# Side-chain swaps in a minibinder against a FinO-like protein

The target was the fertility inhibition FinO-like protein from Chamaesiphon, possibly a single domain of it: MIEAASQAKLFKKEITLKFDGSMPEAEPLPDKKVRVKLTDESGTVFSAILNAKSLRKAAATAAQLEHWIGAISGQLQKGADGWEIAIAGIQVFEQKIKPAKDEIQEAVEA

The starting design was a minibinder of 63 residues: SNRVRFDLRLIEPPEKPGEEPISLYFARSDSLSYEEFKKKFESKLSEEQIEIAFSLYKEIISN

Computed backbone of the complex, before any changes:
């Protein structure tokens, strides 16, 4: 028997899906987990299982921010219906868009 | 509508424990040719590493 498995894994595949707009819909699962699916611009579906608490914390953070970017990251693997992200986590970051000084002045007048 | 992009991170084992691995990212919409891909990463990776990374990139974007 030839040992090839460790050499075939010269690279590990980690993926981060970045998204904005709205938090993904969550399918409830046992053991306080949820499944989320994100579809990129080309129609590729990525599925991840997250702790429900992590999704709630990300959603609460996003609700406090006017503009935000979400990120789901983990290990990319092939699943039955597309790509899966194993050992997945979620984070939310503030998105800096532009200086608000000029636009704040206009909003105050309204 | 959600704008979704992915960053594929190919991780070469670090030489020292605790060092950050080399990570490569790709926007799905980039549609890079091999020459464009190589040019983007040639300062970070050997040509052998670039060939492997491009093969993985192509597998993902074609699915």
């Amino acid at each position: 028997m030839i040992e090839a498995a460790s050499q075939a894994k010269l690279f590990k595949k980690e993926i981060t899906l970045k998204f904005d707009g709205s938090m993904p819909e969550a399918e409830p699962l046992p053991d306080k987990k949820v499944r989320v699916k994100l579809t990129d611009e080309s129609g590729t579906v990525f599925s991840a299982i997250l702790n429900a608490k992590s999704l709630r914390k990300a959603a609460a953070t996003a609700a406090q921010l006017e503009h935000w970017i979400g990120a789901i990251s983990g290990q990319l693997q092939k699943g039955a219906d597309g790509w899966e992200i194993a050992i997945a986590g979620i984070q939310v970051f503030e998105q800096k868009i532009k200086p608000a000084k000029d636009e704040i002045q206009e909003a105050v007048e309204a | 509508s959600n704008r979704v992009r992915f960053d594929l991170r190919l991780i070469e084992p670090p030489e020292k424990p605790g060092e950050e691995p080399i990570s490569l990212y790709f926007a799905r919409s980039d549609s890079l040719s091999y020459e464009e891909f190589k040019k983007k990463f040639e300062s970070k990776l050997s040509e052998e590493q670039i060939e492997i990374a491009f093969s993985l990139y192509k597998e993902i974007i074609s699915n």

The site lay along a target strand running from K12 to K18, together with the adjoining loops, a nearby helix and neighbouring strands. All structures and binding effects described here were inferred by computation, not observed. The starting design could not be placed on the target with confidence.

## Trial 1: Q49E + I60V

Q49E + I60V was predicted to be favorable for binding. The binder now took up a defined position, with both new residues on its second helix. Binder V60 rested against target L76 and W83, a hydrophobic patch suited to a small branched side chain, while E49 only grazed target F11. Neither swap could be credited alone, and both were carried forward.

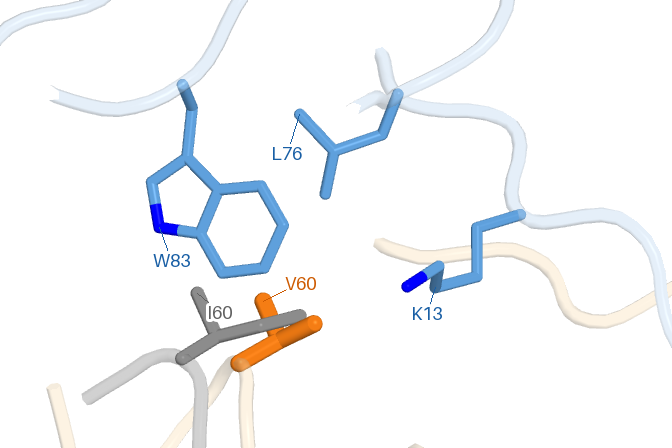
I60V beside target K13, L76 and W83, with the old side chain in gray, the new one in orange and target residues in blue. Each close-up shows one of several predicted models, with close polar atoms joined by dashes; some don't hold up in repeat predictions, and the text doesn't count them.

## Trial 2: R5K + A53V

With R5K + A53V, predicted binding got much worse, and the model no longer placed the binder reliably. Binder R5, in the first strand, had formed a backbone hydrogen bond with target K18, and A53, in the second helix, had touched target F11. Lysine can make the same backbone bond, so crowding by valine was a possible but untested cause. The pair was dropped.

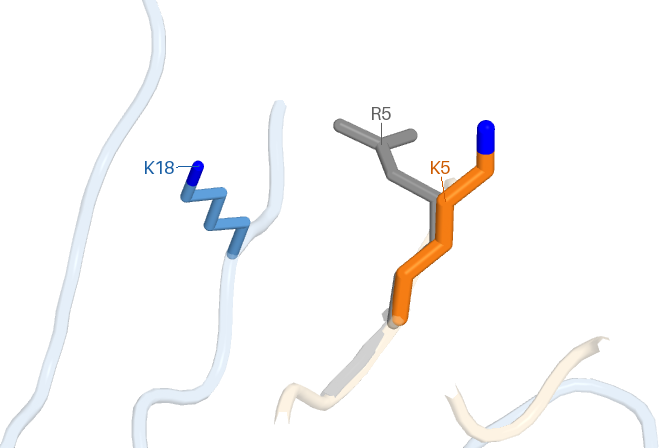
R5K beside target K18.

## Trial 3: R5A + A53T

Relative to the running best, R5A + A53T seemed in the model to strongly disfavor complex formation. The docking against target K18 and F11 again became uncertain. Threonine, like valine, branches close to the backbone and is less suited to helices than alanine, but the accompanying swap at binder position 5 prevented a firm attribution. Neither was kept.

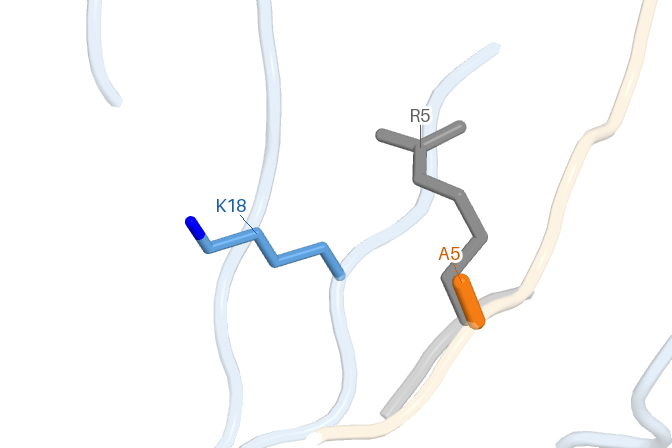
R5A beside target K18.

## Trial 4: V4I + L8H

Following V4I + L8H, the binder was predicted to bind far more weakly, with no dependable placement. Binder V4, in the loop before the first strand, had lain against target L38, T39 and D40, while L8, in the strand, had brushed target K13, E14 and L76. Added bulk at one position or polarity at the other may have been responsible. Both were discarded.

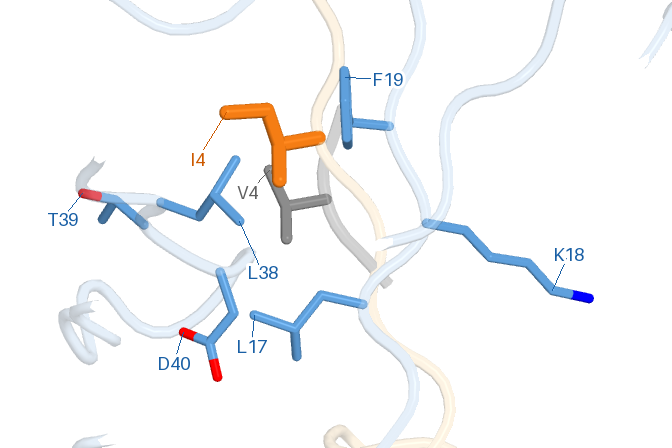
V4I among target L17, K18, F19, L38, T39 and D40.

## Trial 5: N2P + L10N + E12F

N2P + L10N + E12F was computed to be highly unfavorable and left the complex undefined. Binder N2, in the opening loop, had hydrogen-bonded to target S22. In the strand, binder L10 had contacted target F11 and K13, and E12 had also met F11. Proline lacks asparagine's hydrogen-bonding amide, and asparagine is a poor substitute for leucine against an aromatic ring. Any of the three swaps could have contributed, and none was retained.

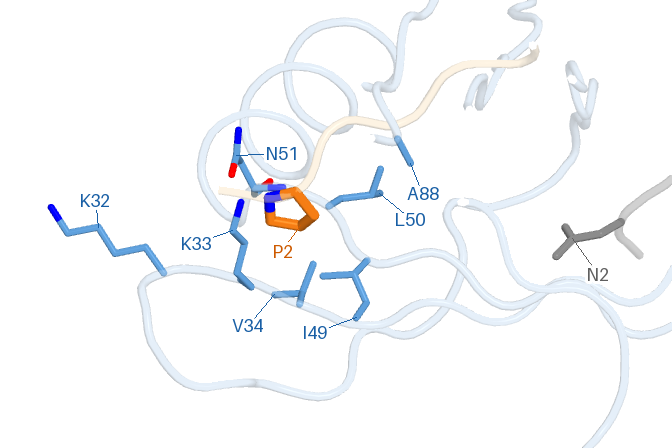
N2P, with the variant overlaid on the earlier design's pose, shown with target K32, K33, V34, I49, L50, N51 and A88.

## Trial 6: L45M

When it came to L45M, predicted binding got much worse, and the swap was rejected. Binder L45, in the loop before the second helix, had leaned on target F11, but with methionine no trustworthy arrangement emerged. As both residues are hydrophobic, leucine's branched, less flexible shape probably mattered, either against F11 or within the binder's own fold.

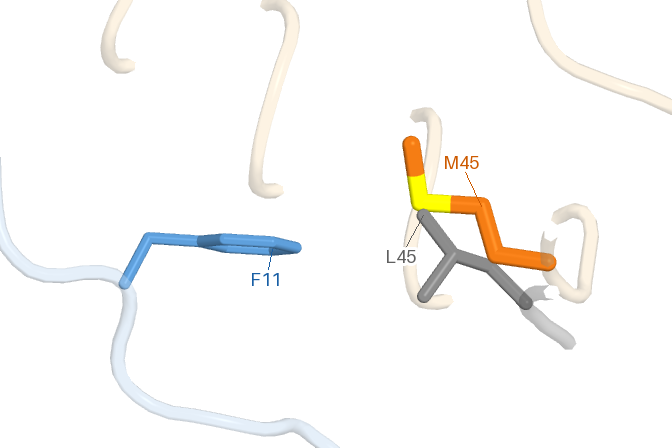
L45M beside target F11.

## Trial 7: R5P

Relative to the running best, R5P was predicted to strongly disfavor the complex, which lost its defined geometry. Binder position 5 had paired with target K18 through the backbone. Proline has no amide hydrogen to donate and distorts strands, so it plausibly broke that pairing. Arginine stayed.

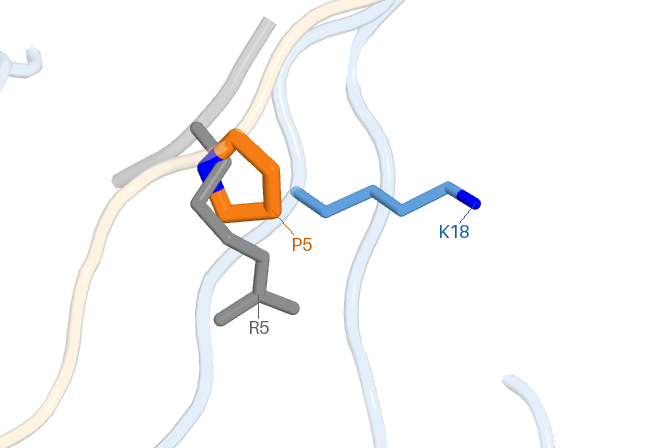
R5P beside target K18.

## Trial 8: E49W

Following E49W, the binder was expected to bind much more weakly and could not be docked with confidence. Binder E49 had only skimmed target F11. A large indole ring may not have fitted at this end of the helix, although so faint a contact did not explain the size of the loss. Glutamate was retained.

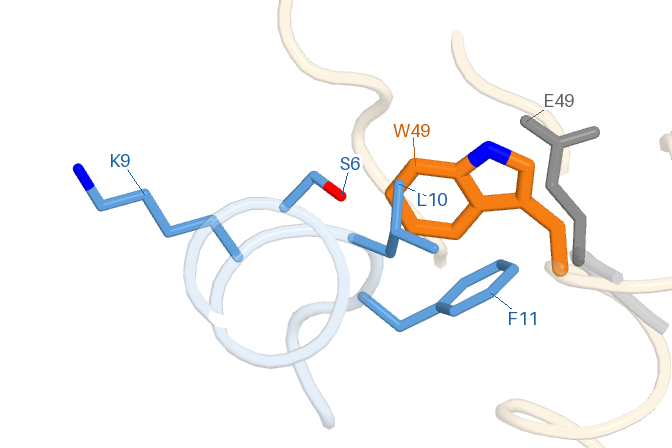
E49W, with the variant overlaid on the earlier design's pose, near target S6, K9, L10 and F11.

## Trial 9: R3P + S33T

R3P + S33T was predicted to be unfavorable, although the binder stayed docked. Binder R3, in the opening loop, had lightly touched target K18, F19, D20 and E41. Proline sat against E41 alone, and binder V4 gained contact with target L17. Loop position 33 made no lasting target contact with either residue. Losing a positive charge near two acidic residues may have been the cost, and the pair was set aside.

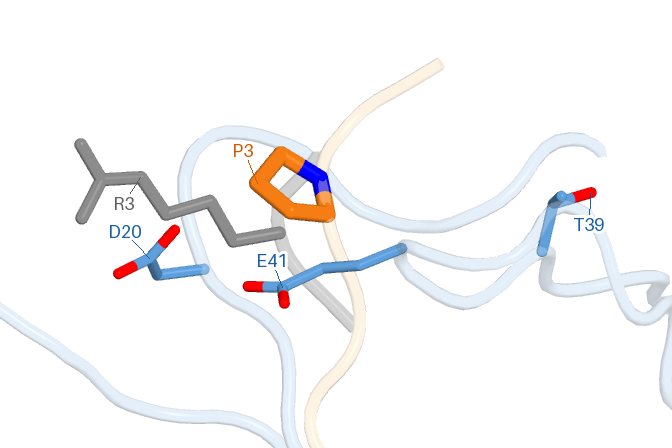
R3P near target D20, T39 and E41.

## Trial 10: E12R + L56I

With E12R + L56I, predicted binding got better. Binder strand position 12 stayed against target F11, while helix position 56 shifted its contact from F11 to target K13. Binder E59 also gained a salt bridge with target K78. Arginine can lie favorably against an aromatic ring, and isoleucine may have reseated the helix, but their contributions were not separated. Both joined the running best.

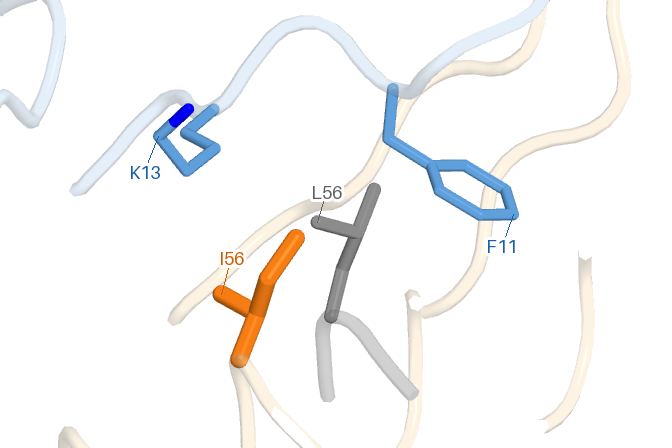
L56I beside target F11 and K13.

## Trial 11: F6K

Relative to the running best, F6K seemed in the model to favor complex formation, and it was carried forward. In the binder's strand, F6 had contacted target I15 and F46. Lysine lay along target L17 and F46 and formed a salt bridge with target D40, a partner that binder R28 lost. Binder L8 now reached target I15 and N63 hydrogen-bonded to target T44, while V4 left target L38 and T39. Lysine probably suited this mixed surface by offering both a hydrocarbon stem and a charged tip.

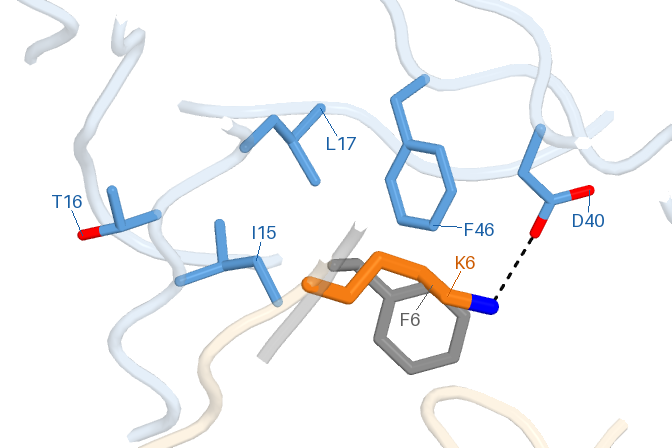
F6K among target I15, T16, L17, D40 and F46.

## Trial 12: R5S + K6F

Following R5S + K6F, the binder was predicted to bind more weakly, so the running best stood. Binder S5 kept the backbone bond to target K18 and removed a close approach of like charges, so arginine was not essential for pairing. Binder F6 touched target I15, L17 and F46 but could not bridge to D40. The binder's V4, L8 and N63 lost their respective contacts with target L17, I15 and T44. New hydrogen bonds from binder N2 and R3 to target S22 and D20 apparently did not compensate.

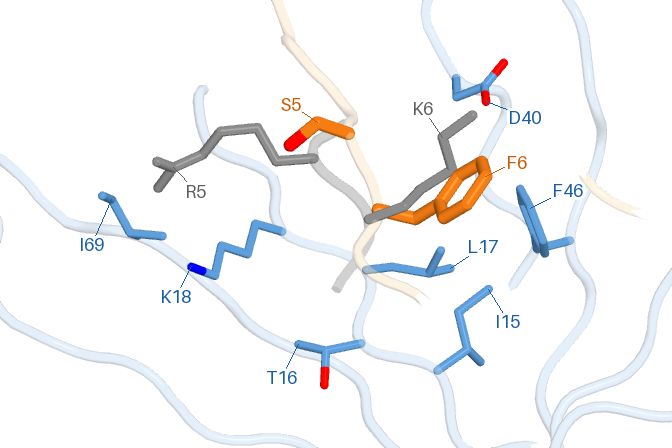
R5S + K6F among target I15, T16, L17, K18, D40, F46 and I69.

## Trial 13: V4A + R28S + E48K

V4A + R28S + E48K was computed to be favorable, and all three swaps were kept. Binder V4 had rested on target L17 and D40, whereas alanine met target L38 and formed a backbone hydrogen bond with target T39. The smaller side chain may have let the loop approach more closely. Binder positions 28, in a loop, and 48, in the second helix, had no persistent target contact before or after, but indirect effects could not be excluded.

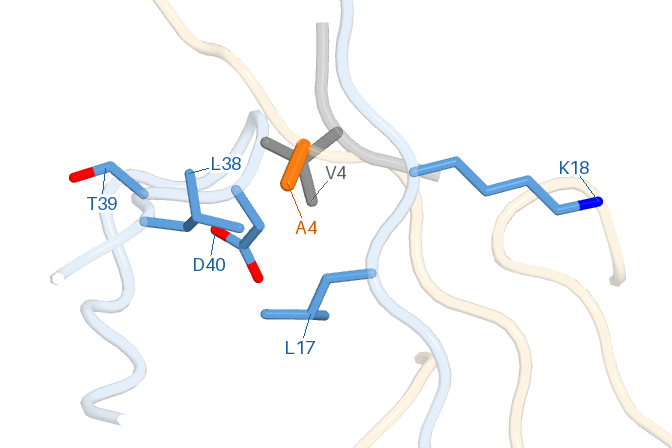
V4A among target L17, K18, L38, T39 and D40.

## Trial 14: K6F

When it came to K6F alone, predicted binding got worse. Binder position 6 exchanged its contacts with target L17, D40 and F46, including the salt bridge, for contact with target I15. Binder A4 lost target L38, although N63 gained a backbone hydrogen bond to target T44. This isolated reversal supported the preference for lysine, which was kept.

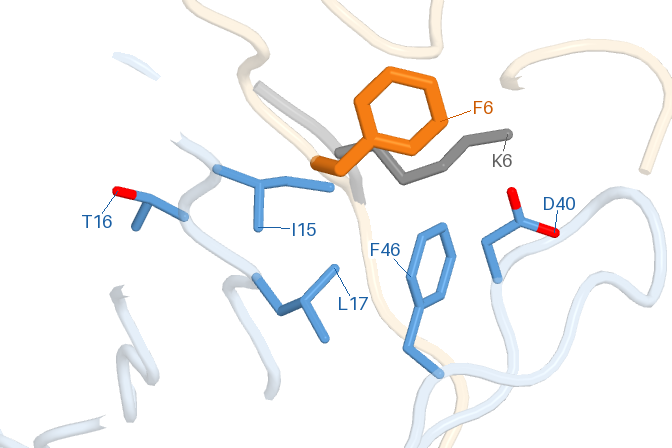
K6F among target I15, T16, L17, D40 and F46.

## Trial 15: I61V

Relative to the running best, I61V was predicted to disfavor complex formation and was not adopted. Neither residue at this position in the binder's second helix consistently touched the target, so the contacts offered no explanation.

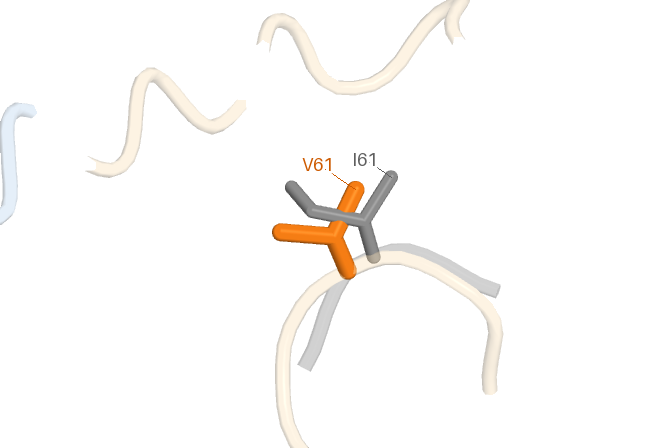
I61V, with no target residue close enough to be drawn.

## Trial 16: L10E + I11P + N63H

Following L10E + I11P + N63H, the binder was expected to bind far more weakly, and its placement became unreliable. Binder L10 had lain against target F11 and K13, I11 had paired with the backbone of target K12, and the terminal N63 had hydrogen-bonded to target T44. A charge beside the aromatic ring and a proline in the strand were both plausible causes, though no swap was isolated. All three were dropped.

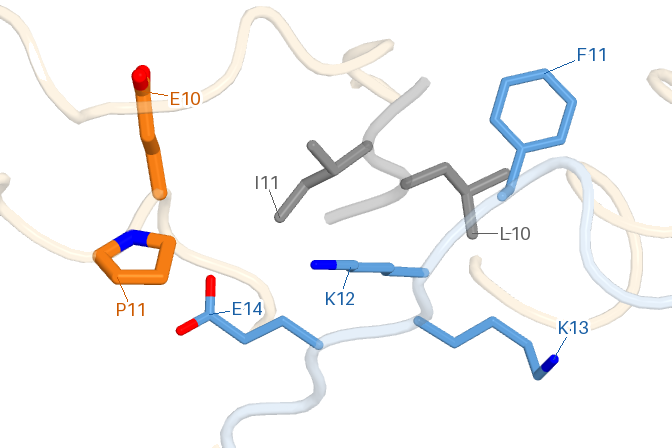
L10E + I11P, with the variant overlaid on the earlier design's pose, near target F11, K12, K13 and E14.

## The final design and its interface

The best design overall came from trial 13 and carried V4A + F6K + E12R + R28S + E48K + Q49E + L56I + I60V: SNRARKDLRLIRPPEKPGEEPISLYFASSDSLSYEEFKKKFESKLSEKEIEIAFSIYKEVISN

It had a confidently modelled interface and was predicted to bind far better than the starting design.

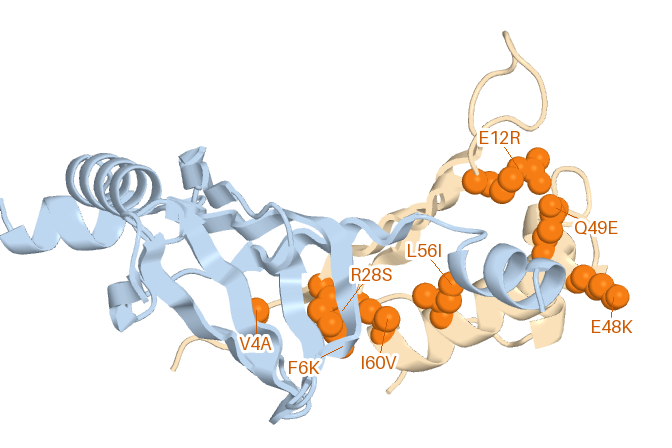
The whole final complex, with the target in pale blue, the binder in pale orange and side chains that differ from the start as orange spheres.

The predictions favored a binder strand paired with the target's, with binder R5, D7, R9 and I11 bonding through the backbone to target K18, T16, E14 and K12. Complementary charges accompanied this pairing: binder D7 bridged to target K18, R9 to E14, and K6 to D40. Lysine's advantage over phenylalanine at position 6 was the best-supported side-chain preference. The favored designs also placed a small alanine at position 4, beside target L38 and T39.

Target F11 was surrounded by binder L10, R12, I52, A53 and I56, a mostly aliphatic set. Further along the helix, the favored design set V60 against target L76 and W83 and an acidic E59 against target K78. Asparagines at binder positions 2 and 63 supplied hydrogen bonds to target S22 and T44.

The predictions argued against proline in the pairing strand, methionine at binder position 45, tryptophan at 49 and valine at 61. Polar replacements for binder L10 and branched replacements for A53 also appeared unfavorable, although these were only tested alongside other swaps.